# Side-chain swaps in a minibinder against a bacterial nucleoside triphosphate pyrophosphatase

The target was a bacterial nucleoside triphosphate pyrophosphatase, possibly just one domain of it.

Target sequence: MSFVSAPLVLASGSSARRQMLEAVGLDPIIAPAAVDEDEVKASCKQAGLTAAETAEALAETKAQRVAAKYPDHYVLGCDQIMSLSVTGEETRWFDKPKDANDLKNHLETISGKTHHLETAAVLLYRGARIWHQVTRPALTVRRLSPEFIDAYIAAGGDDLLACVGGYQIEGLGPHLFTRIEGDEFSIRGLPLLALLGFLRDRNVVPG

The site was a largely helical surface with many charged side chains, bordered by loop and strand residues. The binder was a 71-residue miniprotein that met it with two helices.

Starting binder: MKKEKEILKKLYDILFAYFARNLLKYRKAIAEELEKKGGLDPSEADKRADKILSKIFQEFWKEYDEIFEEE

Backbone model:
């Protein structure tokens, strides 16, 4: 038996989120949600929602998509949008890079700037939303040479394409930054400390 | 038939996206009405709004799966 025995479903295919939950003993069922995320995100942006609001809506819709199949489980939905706000420009949103060339463009765009990882988590239980959290880590990227970017992409490989922003803070990602404000779990895609706090308050995990 | 079903599925996805983009606004509006006209305190109004919206999601996905997918 695990340190924590909780009936938890992760409505996400993210290995980083799964690994974080497993490391703290939650042992989730993995059930990626079948939602047209691009359509929802485009619609949210057209309606003038912030990246944070959009991440919350996406996290909730993914949890709701899965919840009917798991009526007796806590269902966790998550989403993360990288946002870049430059004075005088509209806020730009980034999702996972589509390929290595797209990753290079992402890194060139954030080079020398501060961006945010709009990170949302939503928890459903017995057909109702019972908790949500949005966090917004700030990451300041040093100026990146073209040579460094090429070496970074080569060393990190395809795993970088699975991450919003194209970096893994638990891996080579620290080489990109001069300053990080916010918790590492949120950067990796899950506001884990807040989730555990909520579960403790509900006696789902040891107090 | 497959083409028509694919078109219909896309239309449902678009409809869902319109609902999803208004989710926070609907939650706020529902909770405010429950406080103002229903007499609920803010915490209870929020919980009730969450239940109402979750029920709408459940009915949408039930209909969607009946049309397009089997469980």
């Amino acid at each position: 038996m695990s340190f924590v025995s909780a009936p938890l479903v992760l409505a996400s295919g993210s290995s980083a989120r799964r690994q974080m939950l497993e490391a703290v003993g939650l042992d989730p069922i993995i059930a990626p949600a079948a939602v047209d995320e691009d359509e929802v995100k485009a619609s949210c942006k057209q309606a003038g929602l912030t990246a944070a609001e959009t991440a919350e809506a996406l996290a909730e819709t993914k949890a709701q998509r899965v919840a009917a199949k798991y009526p007796d489980h806590y269902v966790l939905g998550c989403d993360q949008i990288m946002s870049l706000s430059v004075t005088g420009e509209e806020t730009r949103w980034f999702d996972k890079p589509k390929d290595a060339n797209d990753l290079k463009n992402h890194l060139e765009t954030i080079s020398g700037k501060t961006h945010h990882l709009e990170t949302a988590a939503v928890l459903l239980y017995r057909g109702a939303r019972i908790w949500h959290q949005v966090t917004r880590p700030a990451l300041t990227v040093r100026r990146l040479s073209p040579e460094f970017i090429d070496a970074y992409i080569a060393a990190g490989g395809d795993d970088l394409l699975a991450c919003v922003g194209g970096y893994q803070i638990e891996g080579l990602g620290p080489h990109l930054f001069t300053r990080i404000e916010g918790d590492e779990f949120s950067i990796r895609g899950l506001p884990l400390l807040a989730l555990l706090g909520f579960l403790r308050d509900r006696n789902v995990v040891p107090g | 038939m497959k083409k028509e079903k694919e078109i219909l599925k896309k239309l449902y996805d678009i409809l869902f996206a319109y609902f999803a983009r208004n989710l926070l606004k609907y939650r706020k509006a529902i909770a405010e009405e429950l406080e103002k006209k229903g007499g609920l305190d803010p915490s209870e109004a929020d919980k009730r709004a969450d239940k109402i919206l979750s029920k709408i999601f459940q009915e949408f996905w039930k209909e969607y799966d009946e049309i397009f997918e089997e469980e």

The target's helical surface ran from E39 to R65, with V35 and D36 in an adjoining loop and R126 to R129 forming a loop-and-strand edge. All structures and binding outcomes here came from prediction, and none was measured. Each variant was made from, and compared with, the best design so far, called the template. Swaps always refer to binder residues.

## D50->N, K51->E and S54->G

These positions lay in helix 2. D50 formed a salt bridge with target R129, K51 grazed target A128, and S54 hydrogen-bonded to target Q64.

The variant ranked better and became the template, carrying all three swaps forward. N50 still lay against R129 but now hydrogen-bonded to its backbone, E51 still grazed A128, and G54 lightly touched target Q64 and G127. A backbone hydrogen bond beside a very small residue may have let the helix sit more snugly, though no swap was tested alone.

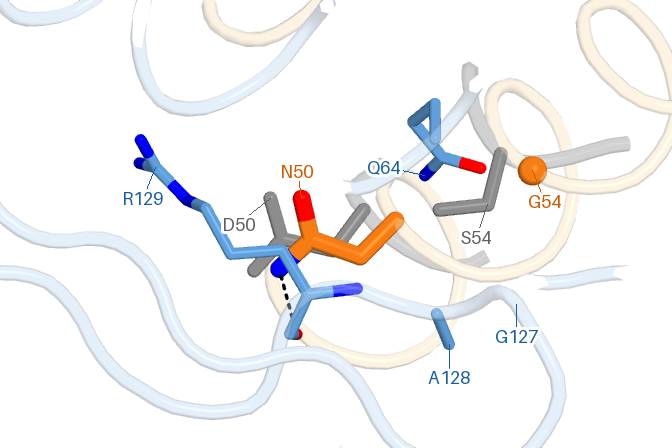
D50->N and S54->G near target Q64, G127, A128 and R129, with old side chains gray, new ones orange and target residues blue. In every panel, a dashed line is a polar contact in that particular model; the text counts only contacts that most of the models share.

## I14->K and R21->A

In helix 1, I14 rested on target E39. R21 hydrogen-bonded to target S43 and lay across S43, C44 and A47.

The predicted effect was neutral, so the template stayed. K14 kept the E39 contact, and A21 still touched S43 and C44. Binder A20 lost target V40, and binder L24 lost target E56. Apparently the long arginine was dispensable, unless K14 offset its loss.

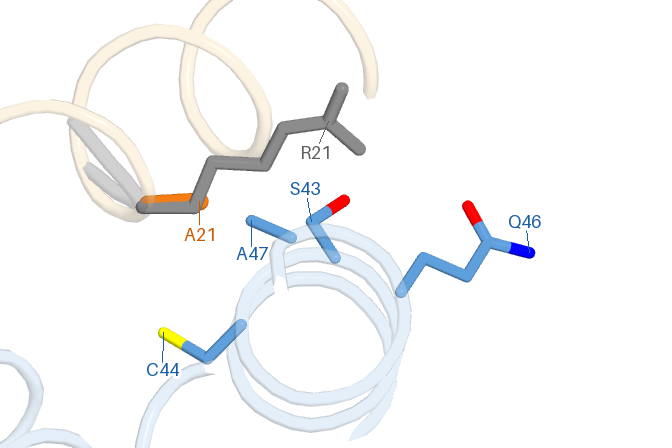
R21->A beside target S43, C44, Q46 and A47.

## A20->E, L24->Y and D65->S

In helix 1, A20 touched target V40 and L24 sat on target E53 and E56. In helix 2, D65 formed a salt bridge with target R65.

This variant was far inferior by the score, and no reliable binding pose emerged. With no contacts to read, one guess is that a charged glutamate fitted poorly where alanine had faced a valine.

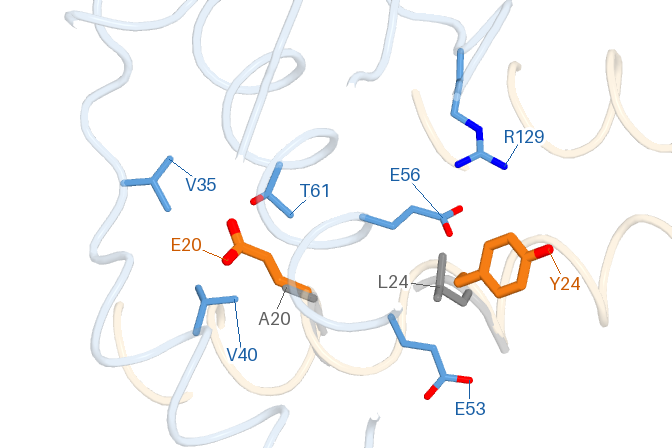
A20->E and L24->Y laid onto the template's pose, with target V35, V40, E53, E56, T61 and R129.

## I14->K and F16->I

I14 touched target E39, while F16, also in helix 1, covered target V40 and T61.

The ranking hardly moved, and neither swap was kept. K14 now formed a salt bridge with E39, but I16 only brushed T61. Binder Q58 gained target G127, and binder A20 lost V40. Either the changes cancelled, or neither the salt bridge nor the aromatic ring mattered much.

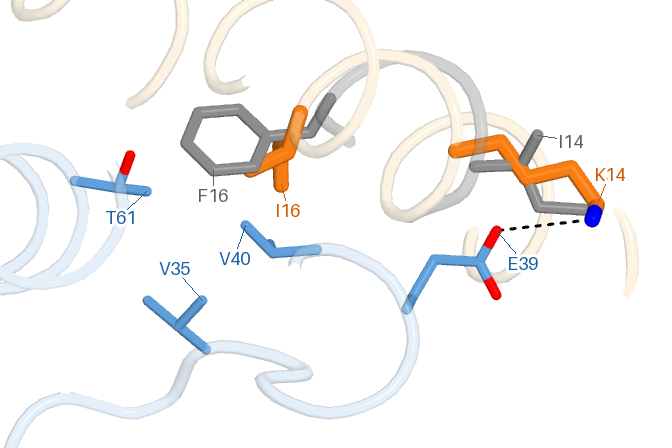
F16->I and I14->K with target V35, E39, V40 and T61.

## R21->D and L23->V

R21 lay over target S43, C44 and A47, and L23 in helix 1 leaned on target E60.

The predicted effect was strongly negative. D21 kept the arginine's contacts, including the S43 hydrogen bond, while V23 touched target A57 instead of E60. The contacts explained little of the drop. An added negative charge may have suited this glutamate-rich surface poorly, and beta-branched valine is a weaker helix former than leucine.

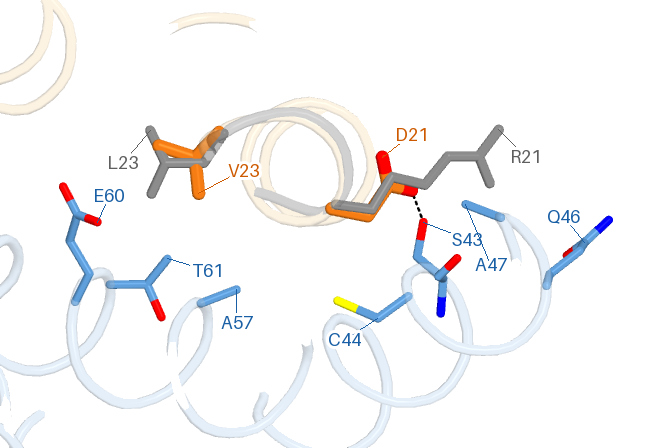
R21->D and L23->V with target S43, C44, Q46, A47, A57, E60 and T61.

## Y18->D, L23->T and R27->N

All three sat in helix 1. Y18 grazed target S43, and L23 touched target E60. R27 formed a salt bridge with E60 and lay against target R129 despite their like charges.

The variant ranked far worse. D18 gained a hydrogen bond to S43, but T23 and N27 only skimmed E60 and R129, respectively. Binder F16 and A20 lost target V40, and binder F57 lost target T61. Shortening both residues that held E60 plausibly loosened the wider interface.

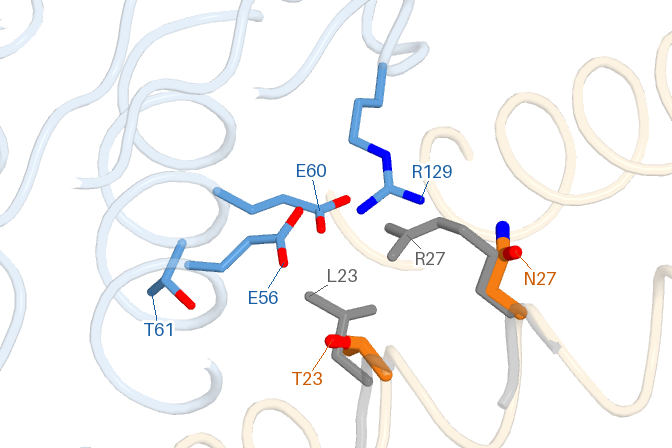
R27->N and L23->T near target E56, E60, T61 and R129.

## R21->G, R27->Q and N50->L

R21 covered target S43, C44 and A47, R27 paired with target E60, and N50 hydrogen-bonded to the backbone of target R129.

By the score, the result was far inferior. G21 made only glancing contacts, Q27 made no lasting ones, and L50 touched R129 without the hydrogen bond. Binder F57 again lost target T61. The lost polar anchors probably contributed, and glycine may have destabilized helix 1.

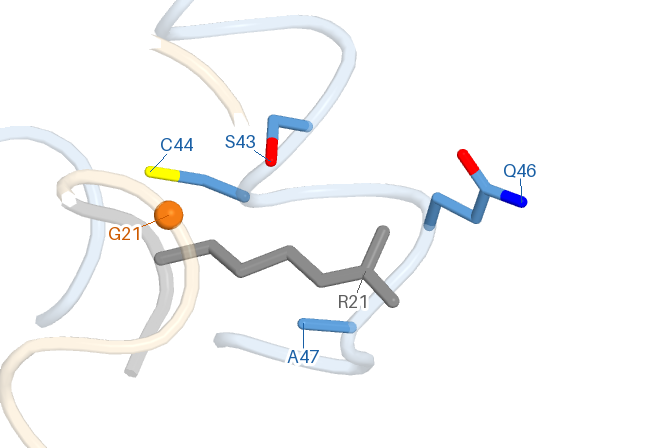
R21->G beside target S43, C44, Q46 and A47.

## A20->G, R21->K and L23->V

A20 touched target V40, R21 hydrogen-bonded to target S43, and L23 rested on target E60.

This combination ranked worse. G20 barely reached target A57 and T61, K21 touched S43 and C44 without the hydrogen bond, and V23 again shifted to A57. Binder F16 gained target V35. Since alanine had been tolerated at 21, the poorer helix formers at 20 and 23 were the likelier causes.

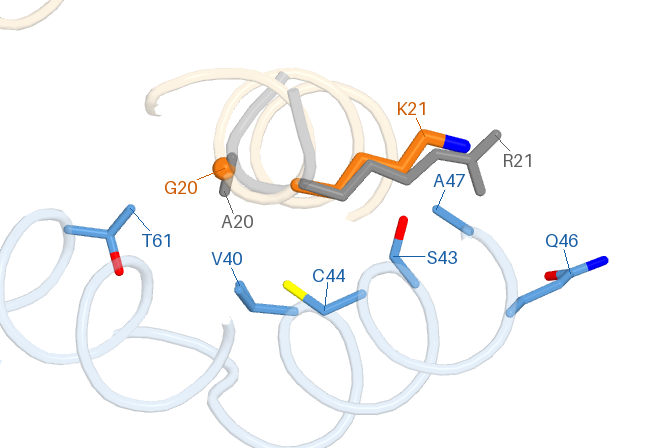
R21->K and A20->G with target V40, S43, C44, Q46, A47 and T61.

## R27->F and D65->I

Both residues formed salt bridges, R27 with target E60 and D65 with target R65.

The predicted effect was large and negative. F27 found no stable contact, and I65 merely brushed target K69. Binder F57 gained E60 and binder E69 paired with R65, while binder F16 and A20 lost target V40. Hydrophobic side chains seemed poor substitutes opposite these charges, even with a replacement salt bridge nearby.

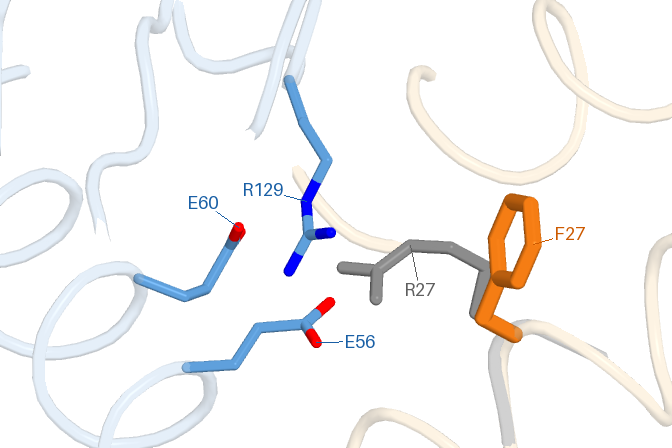
R27->F near target E56, E60 and R129.

## A20->N and L24->Y

A20 faced target V40, and L24 lay on target E53 and E56.

The pair ranked far below the template. N20 touched V40 and hydrogen-bonded to target T61, while Y24 moved to target L49. Binder F57 lost its hold on T61. The larger side chains may have disturbed the fit between the helices by more than a new hydrogen bond could repay.

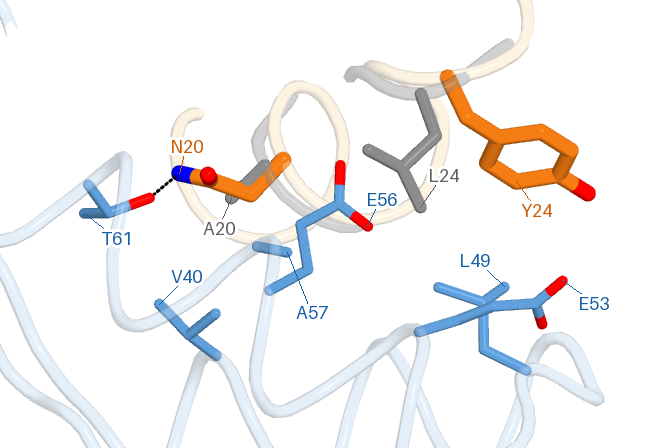
A20->N and L24->Y with target V40, L49, E53, E56, A57 and T61.

## Y18->Q and D65->F

Y18 lightly touched target S43, and D65 paired with target R65.

The variant was inferior by the score. Q18 made no steady contact, while F65 spread over target R65, A68 and K69. Binder F16, A20 and Q58 gained target V35, T61 and G127, respectively. The extra packing apparently did not replace the salt bridge, although losing the tyrosine may also have mattered.

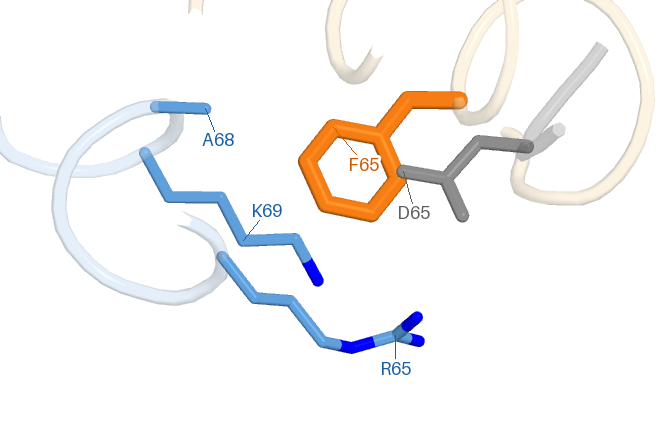
D65->F against target R65, A68 and K69.

## G54->I and D65->E

G54 sat just off target Q64 and G127, and D65 held its salt bridge with target R65.

The variant ranked far worse, and the prediction did not settle on a trustworthy pose. Glutamate preserved the charge at 65, so crowding by isoleucine at 54 was the stronger suspect, though the longer acid could not be cleared.

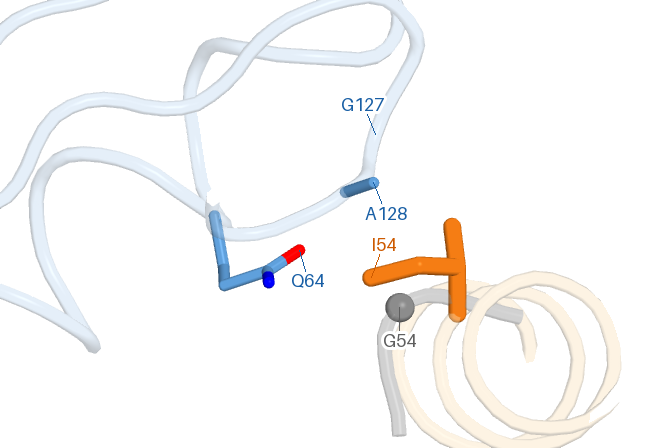
G54->I near target Q64, G127 and A128.

## D13->Q, A20->L and R27->E

D13 in helix 1 touched the like-charged target D36. A20 faced target V40, and R27 paired with target E60.

The predicted effect was again strongly negative, with the binder's placement left uncertain. Leucine may have been too large at 20, and E27 would be expected to repel E60. Any benefit from removing the charge at 13 could not be seen.

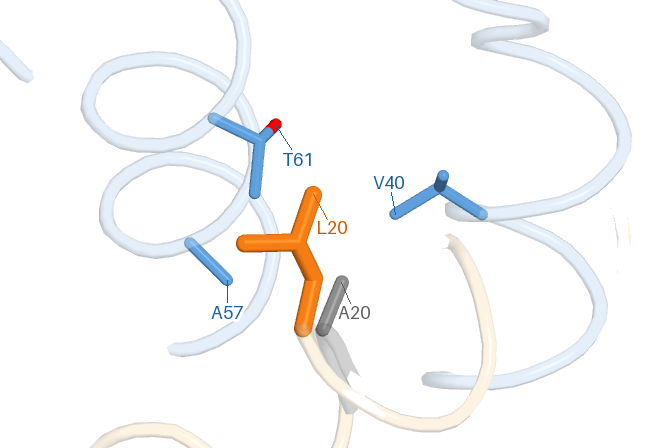
A20->L laid onto the template's pose, with target V40, A57 and T61.

## D13->N, R27->N and G54->L

D13 lay against target D36, R27 contacted target E60 and R129, and G54 grazed target Q64 and G127.

These swaps were far inferior by the score. N13 kept D36, N27 lost steady contact, and L54 pressed on Q64 and G127. Binder D46 paired with R129, N50 hydrogen-bonded to E60 and F16 gained target V35, while binder L24 lost target E56. This rearrangement could have reflected bulk at 54, the missing arginine, or both.

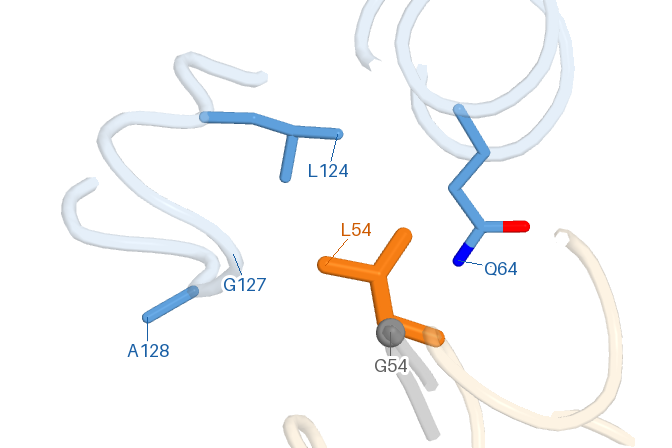
G54->L with target Q64, L124, G127 and A128.

## K10->E and F57->Y

K10 in helix 1 had paired with target D36 and E39 in the starting design but had no steady partner in the template. F57 in helix 2 lay on target T61 and Q64.

The variant ranked worse. E10 also made no steady contact, and Y57 kept Q64 but exchanged packing on T61 for a hydrogen bond. That spot may have favored a nonpolar ring, although E10 could have added longer-range repulsion from D36 and E39.

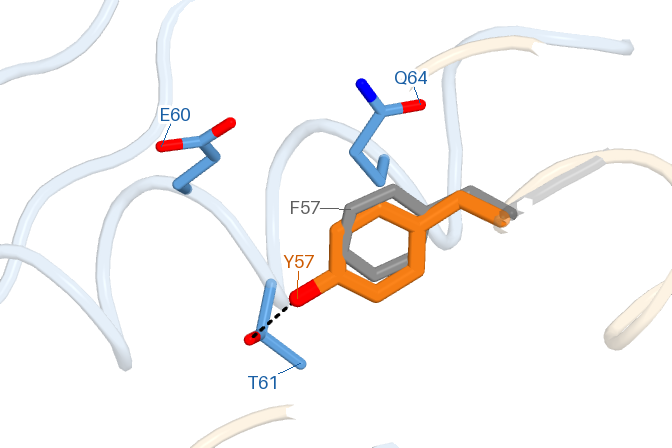
F57->Y beside target E60, T61 and Q64.

## I14->H and E51->T

I14 touched target E39, and E51 grazed target A128.

The variant was about level by the score and was not adopted. H14 hydrogen-bonded to E39, and T51 still only grazed A128. Both positions appeared permissive, consistent with the earlier lysine variants at 14.

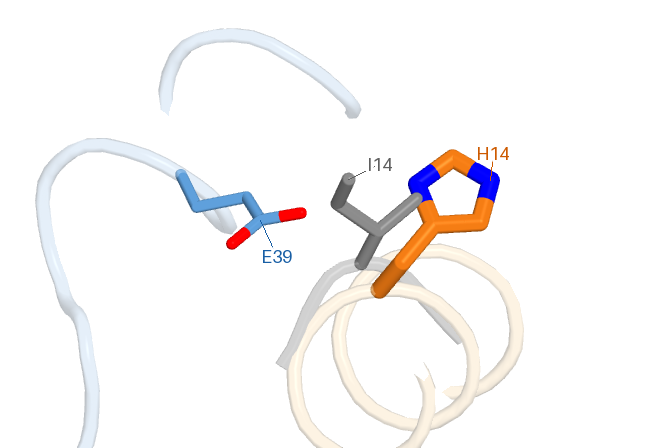
I14->H next to target E39.

## F16->L and W61->F

F16 covered target V40 and T61. W61 in helix 2 lay on target V35 and R65.

The predicted effect was positive, and this variant became the template. L16 touched T61, F61 lay on target Q64 and R65, and binder A20 lost V40. The contacts offered no clear explanation. Slightly smaller hydrophobic side chains may have fitted together better, but neither swap was isolated.

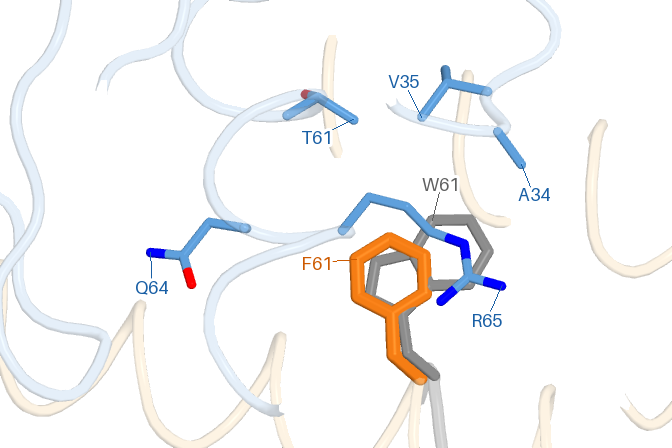
W61->F with target A34, V35, T61, Q64 and R65.

## Y12->W and I67->L

Neither Y12 in helix 1 nor I67 in helix 2 had a steady target contact.

The variant ranked about the same, leaving the template in place. W12 and L67 also stayed off the target, so these conservative swaps probably had little to act on.

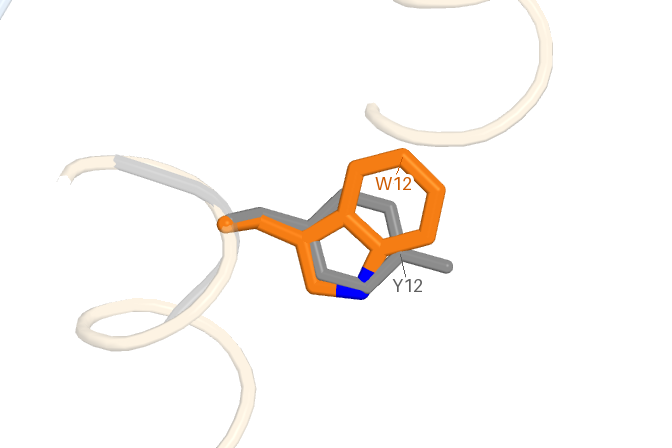
Y12->W, with no target residue close enough to be drawn.

## What the predictions favored

The best design carried F16->L, D50->N, K51->E, S54->G and W61->F. It ranked far better than the start, with a confidently predicted interface.

Final binder: MKKEKEILKKLYDILLAYFARNLLKYRKAIAEELEKKGGLDPSEADKRANEILGKIFQEFFKEYDEIFEEE

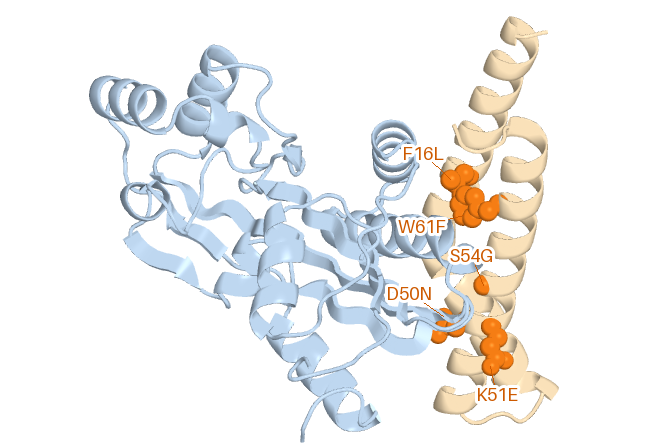
The final complex, with the target pale blue, the binder pale orange and side chains that differ from the start as orange spheres.

The predictions favored moderately sized hydrophobic side chains along the target's helical surface. Binder L16 sat on target T61, L23 on E60, L24 on E53 and E56, F57 on T61 and Q64, and F61 on Q64 and R65, with the small A17 against E39 and V40.

Polar anchors accompanied this packing: binder R27 with target E60, D65 with target R65, and N50 with the backbone of target R129. Every variant that replaced one of these anchors ranked lower, though always alongside other swaps. Binder R21 held target S43, but alanine was tolerated there, and positions 12, 14, 51 and 67 also accepted the changes tried.

The predictions favored keeping alanine at binder position 20 and glycine at 54. They argued against bulk at either position, shorter beta-branched residues at 23, tyrosine at 24 or 57, and trading the anchors for extra hydrophobic contact.